# Designing a minibinder against a Bacillus DUF3889 protein

The target is a DUF3889 domain-containing protein from an unclassified Bacillus, possibly a single domain of it.

Target sequence: MARNVEYEQRPAPAYAKWGRIAMQETKRKYPNAQIVDYLHVGRKENPKTTTETFKLWLKQAGREFGVYVTIKFDTKTEKLLQLTIKETNR

Starting binder sequence: MKSLIELLEELIRKKLAEALEEVIERFEGMGEIKEGFDAVIENNKDVLSKETRERYTRLMRNAKSIEEAKKILIRLGELVIFKKELQ

All structures and binding outcomes here are computer predictions, not measurements.

## Binder helix 4 and the N-terminal helices

In the Arg26Lys, Tyr56Trp variant, predicted recognition of the target is poorer than in the starting design, our first incumbent. Binder Arg26 hydrogen-bonds to the backbone of target Glu6, whereas lysine finds no steady partner. Tryptophan still packs on target Asp37, but trades Tyr56's hydrogen bond with that residue for one to the Val36 backbone. Either loss could matter.

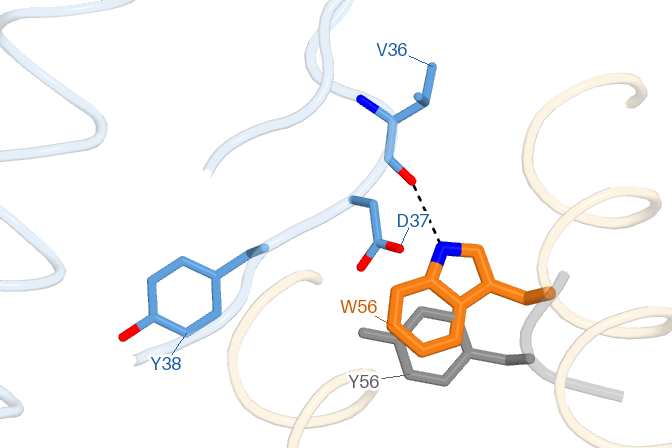
Tyr56Trp beside target Val36, Asp37 and Tyr38, with the old side chain gray, the new one orange and target residues blue. These views use one predicted model apiece and draw its polar contacts as dashes; the text follows the consensus of the predictions, so the two can differ.

Should the binder carry Tyr56Gly and Glu78Leu, its predicted affinity falls sharply. Glycine has no side chain to reach target Asp37 and tends to destabilize helices. Leu78, in helix 5, keeps the glutamate's packing on target Tyr38 but loses its hydrogen bond and packing with Tyr15. The binder also shifts on the target.

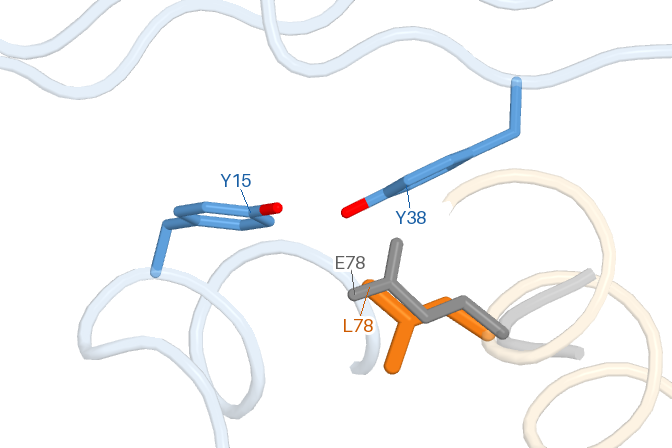
Glu78Leu with target Tyr15 and Tyr38.

The predicted binding verdict for Leu7Phe with Leu11Ile: worsened. Both helix 1 positions pack on target Tyr7 before and after, so local contacts do not explain the decline. Farther away, binder Thr52 and Arg55 lose packing on target Val36 and Trp57, respectively.

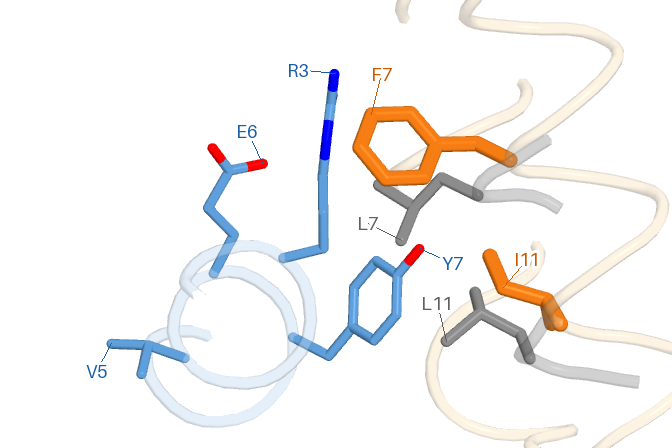
Leu7Phe and Leu11Ile near target Val5, Glu6 and Tyr7.

In the Glu21Asp, Thr52Val variant, modelled recognition is intact, and the incumbent stays. Binder position 21, in helix 2, has no steady contact with either side chain. In helix 4, valine preserves threonine's packing on target Val36 but lacks the hydroxyl to bond with its backbone. That bond appears dispensable here.

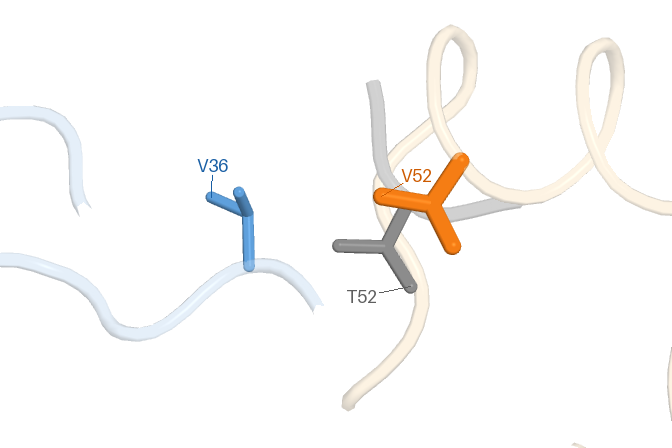
Thr52Val against target Val36.

With Glu28Asp and Tyr56Phe, the binder's affinity is expected to fall. Binder loop position 28 makes no steady contact either way. Phe56 still packs on target Asp37, but without a hydroxyl it cannot donate a hydrogen bond, which is the likelier cause.

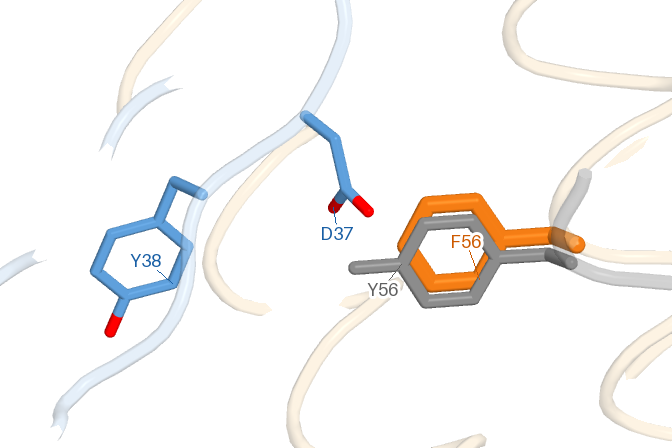
Tyr56Phe beside target Asp37 and Tyr38.

## Helix 5 and the surface around target Met23 and Tyr38

For Glu78Ser with Leu79Phe, the computed verdict is improved binding, and this variant becomes the incumbent. Serine gives up target Tyr15 and only grazes Tyr38. However, where Leu79 packs on target Asp37 alone, phenylalanine reaches Met23, Ile35, Val36, Asp37 and Tyr38. Its broad ring plausibly fills the space between the target's helix and strand. Binder Phe82 and Lys83 also gain packing on target Ala16 and Met23, respectively, although helix 4 loses some.

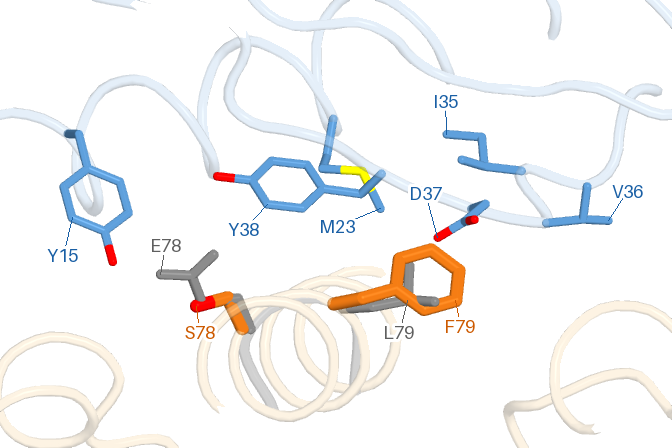
Leu79Phe and Glu78Ser among target Tyr15, Met23, Ile35, Val36, Asp37 and Tyr38.

The Phe79Leu, Phe82Leu variant is predicted to recognize the target far less well than the new incumbent. Leu79 retains only target Asp37 and Tyr38. Leu82 keeps Arg20, Met23 and Tyr38 but no longer reaches Ala16 and Gly19 on the target helix. Hydrophobicity alone seems insufficient, as the smaller side chains cover less surface.

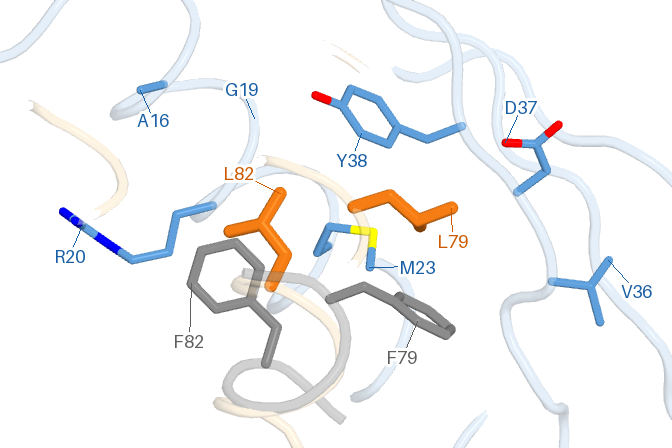
Phe82Leu and Phe79Leu with target Ala16, Gly19, Arg20, Met23, Asp37 and Tyr38.

Should the binder carry Phe79Lys and Leu86Phe, its expected affinity drops steeply. No reliable bound arrangement emerges, so new contacts cannot be read. In the incumbent, Phe79 covers a substantially nonpolar patch, where burying a charge may be costly. Binder Leu86 rests on target Met23, Gln24 and Lys27, where a ring might fit poorly.

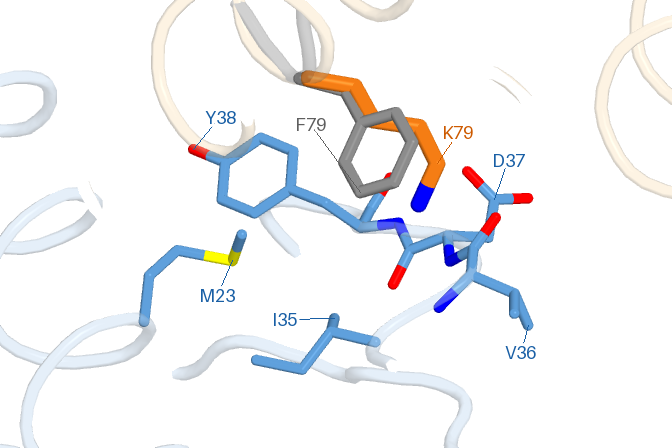
Phe79Lys, laid onto the earlier design's pose, near target Met23, Ile35 and Asp37.

Predicted binding with Ile74Met and Lys83Ile: worsened. Binder position 74 only brushes target Tyr15 with either side chain. Ile83 preserves lysine's packing on target Met23 but cannot replace its hydrogen bond to the Ile35 backbone, suggesting that the polar tip matters as well as the hydrocarbon stem.

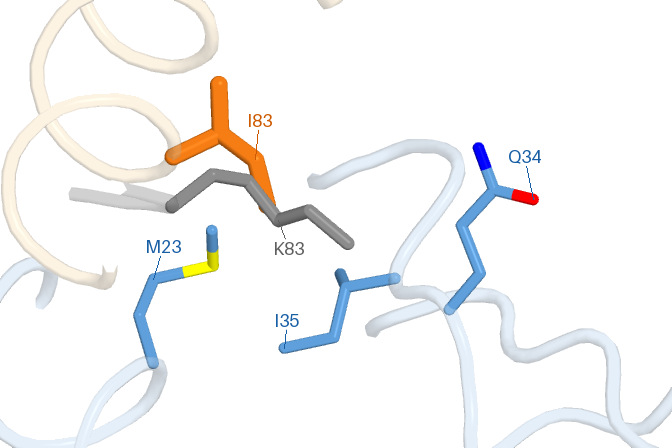
Lys83Ile with target Met23, Gln34 and Ile35.

In the Glu21Asp, Arg75Val variant, computed recognition is much poorer. Binder Arg75 forms a salt bridge with target Asp37, hydrogen-bonds to the Tyr38 backbone and packs on Leu39. Valine merely packs on Tyr38, and binder Tyr56 also leaves Asp37 for the Tyr38 backbone. Position 21 has only glancing contacts and tolerated aspartate earlier, so losing the arginine is the probable cause.

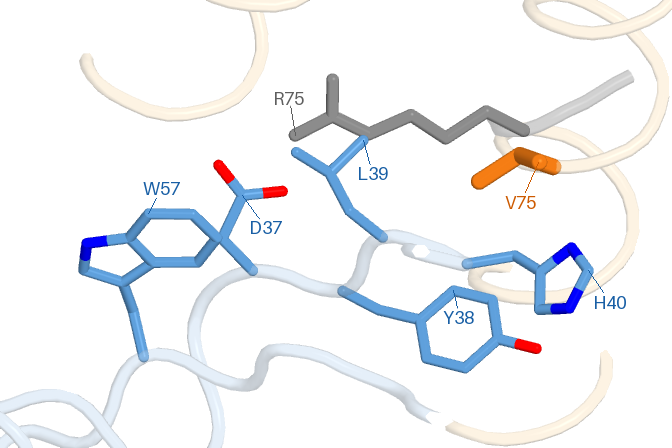
Arg75Val beside target Asp37, Tyr38 and Leu39.

With Phe79Arg and Leu86Val, predicted affinity falls sharply, and the model again cannot place the binder with confidence. Valine may be too short for the patch at target Met23, Gln24 and Lys27. Arginine, like lysine, puts a charge where Phe79 packs, and nearby target Asp37 apparently offers no rescue. Both variants also alter Leu86, so the blame cannot be divided.

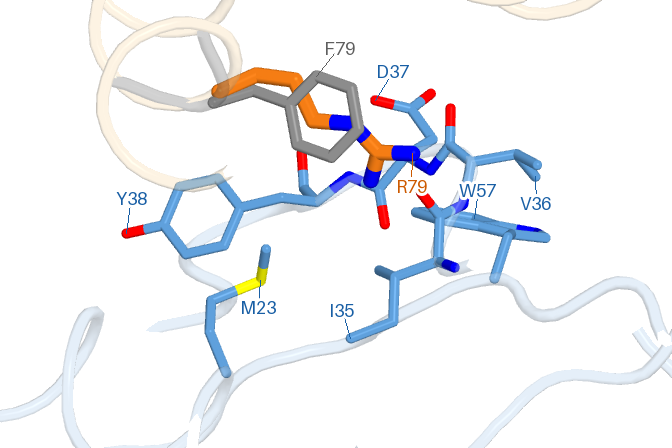
Phe79Arg, laid onto the earlier design's pose, near target Met23, Ile35, Asp37 and Tyr38.

## Polar contacts and their neighbors

The modelled verdict on Phe37Ile with Glu85Asp is improved binding, making this variant the incumbent. Binder position 37, in helix 3, has no steady target contact before or after. Asp85, in helix 5, keeps glutamate's salt bridge and packing with target Arg20. That arginine gains a hydrogen bond to the backbone of binder Lys15 and loses its salt bridge with binder Glu18. These exchanges do not clearly explain the gain, and neither substitution can take sole credit.

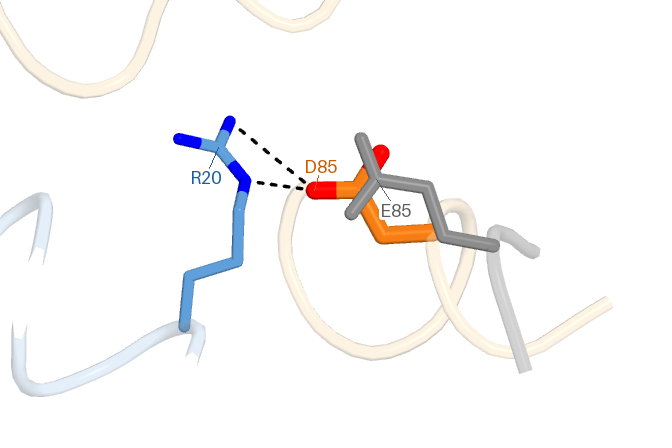
Glu85Asp with target Arg20.

In the Tyr56Phe, Lys83Ala variant, recognition is predicted to be far poorer than in this incumbent. The binder loses hydrogen bonds to target Asp37 and the Ile35 backbone, and alanine scarcely reaches Met23. Binder Glu21 also loses the hydrogen bond it makes to target Tyr15 in the incumbent. Extra packing by helix 4 apparently cannot compensate.

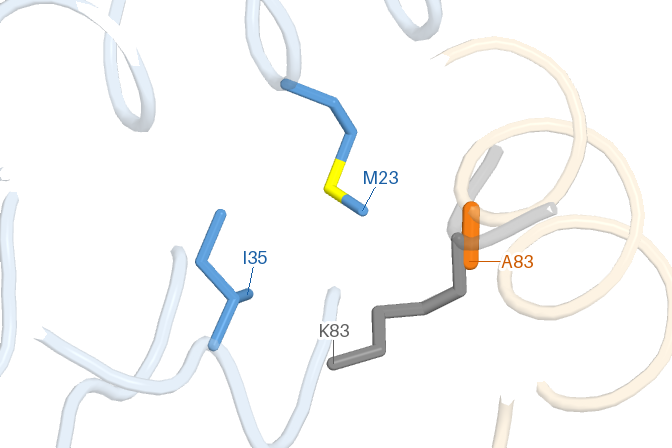
Lys83Ala near target Met23 and Ile35.

Should the binder carry Glu22Ala and Tyr56Phe, its computed affinity falls a long way. Glu22, in helix 2, has no steady contact to lose, and alanine only skims target Tyr7. Phe56 loses the hydrogen bond and most of the packing with target Asp37, while the bond from binder Glu21 to target Tyr15 disappears again.

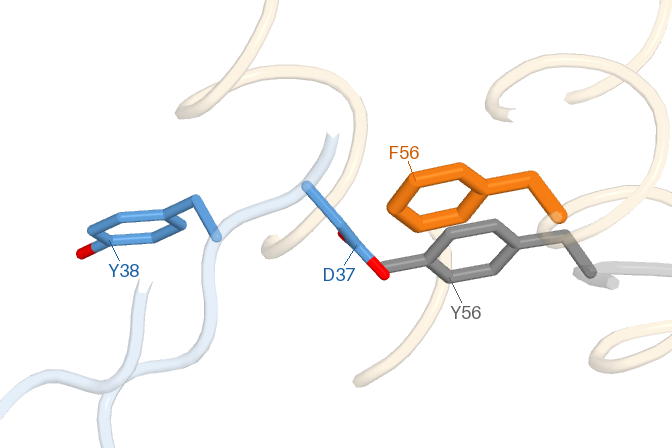
Tyr56Phe next to target Asp37 and Tyr38.

For Glu51Asp with Tyr56Phe, the predicted verdict is much worsened binding. Asp51, in helix 4, keeps the salt bridge to target Lys59 and avoids glutamate's close approach to the like-charged Glu64, which now pairs with binder Arg55. Yet Phe56 hardly contacts target Asp37. Every Tyr56Phe variant fares worse whatever accompanies it, which strongly suggests that the hydroxyl matters.

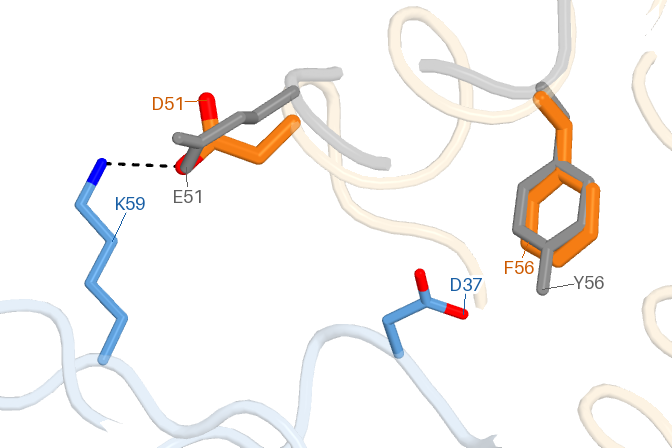
Glu51Asp and Tyr56Phe with target Asp37 and Lys59, the old binder laid onto the new pose.

## The side facing target Tyr15 and Arg20

In the Val23Leu, Ser78Glu variant, predicted recognition is essentially unchanged, so the incumbent remains. Binder position 23, in helix 2, makes no steady contact either way. Ser78 now packs on target Tyr38, while glutamate packs on and hydrogen-bonds to both Tyr15 and Tyr38, with no evident net benefit. Since restoring glutamate changes so little, Phe79 probably supplied the earlier gain from Glu78Ser with Leu79Phe.

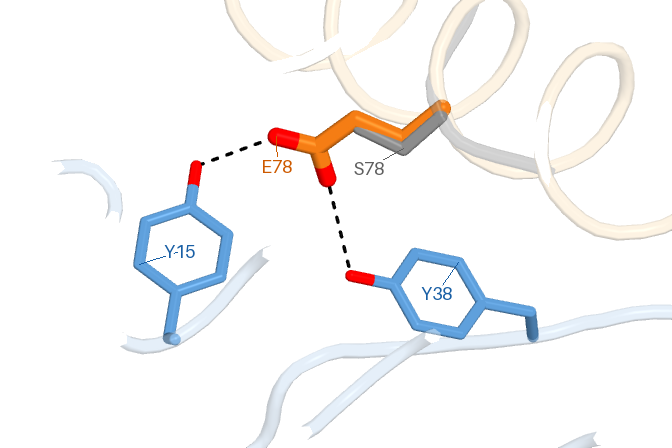
Ser78Glu with target Tyr15 and Tyr38.

With Phe82Gly and Lys83Leu, expected affinity drops greatly. Glycine removes the ring that spans target Ala16, Gly19, Arg20, Met23 and Tyr38, leaving only faint contact, and may loosen helix 5. Leu83, like isoleucine before it, packs on target Met23 but offers no hydrogen bond to the Ile35 backbone.

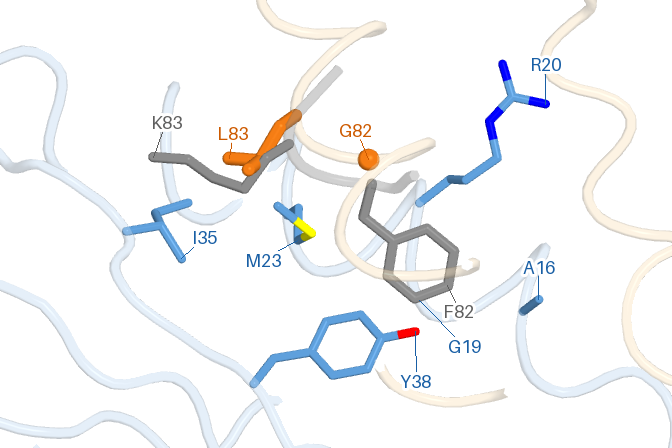
Phe82Gly and Lys83Leu among target Ala16, Gly19, Arg20, Met23, Ile35 and Tyr38.

The computed binding verdict for Glu21Ala with Ile81Val: worsened. In this incumbent, binder Glu21 forms a salt bridge with target Arg10 and a hydrogen bond with Tyr15, whereas alanine just grazes Ala12. Binder position 81 lightly touches target Arg20 either way. The lost polar contacts are the likelier cause, and their absence in the starting design may explain why shortening Glu21 was tolerated there.

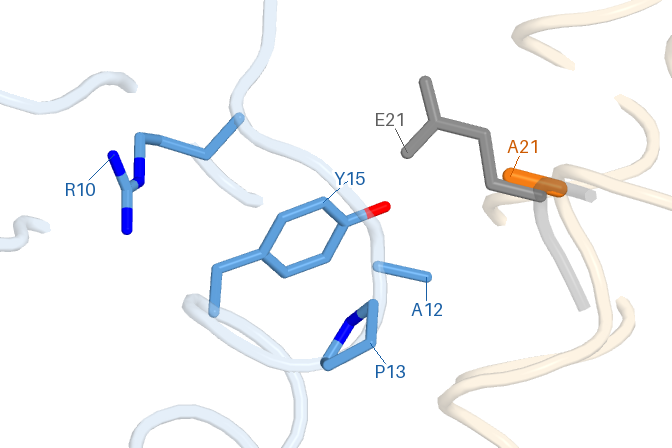
Glu21Ala near target Arg10, Ala12, Pro13 and Tyr15.

## What the target wants from a binder

The best design carries Phe37Ile, Glu78Ser, Leu79Phe and Glu85Asp. It is predicted to bind better than the start, with a confidently modelled interface.

Final binder sequence: MKSLIELLEELIRKKLAEALEEVIERFEGMGEIKEGIDAVIENNKDVLSKETRERYTRLMRNAKSIEEAKKILIRLGSFVIFKKDLQ

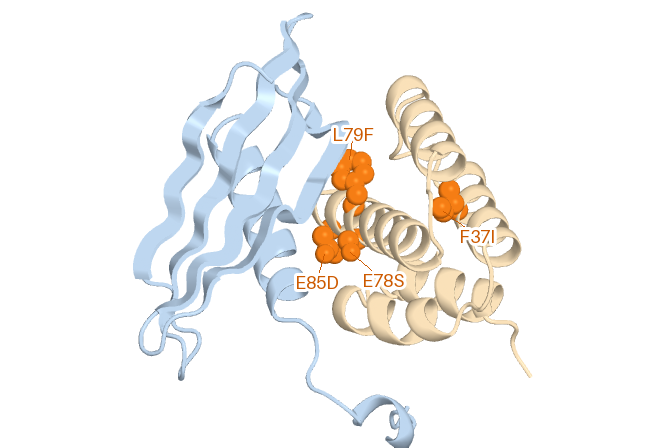
The final complex, with the target pale blue, the binder pale orange and side chains that differ from the start as orange spheres.

The predictions favor a nonpolar center built on binder helix 5. Phe79 covers target Met23 and the strand from Ile35 to Tyr38, Phe82 lies against the target helix around Gly19, and Leu86 extends the packing toward Lys27.

Around this center, they favor side chains that reach specific polar partners. Binder Tyr56 and Arg75 engage target Asp37, supported by Arg55, and binder Lys83 bonds to the target's Ile35 backbone. Acidic residues at binder positions 21, 51 and 85 meet target Arg10, Lys59 and Arg20, respectively. Position 78 accepts serine or glutamate, and position 52 tolerates valine in the starting design.

The predictions argue against shrinking either central phenylalanine, placing a positive charge at 79, removing the Tyr56 hydroxyl, or making positions 21, 75 or 83 nonpolar. Because the substitutions come in pairs, these preferences are inferences, firmest where different variants agree.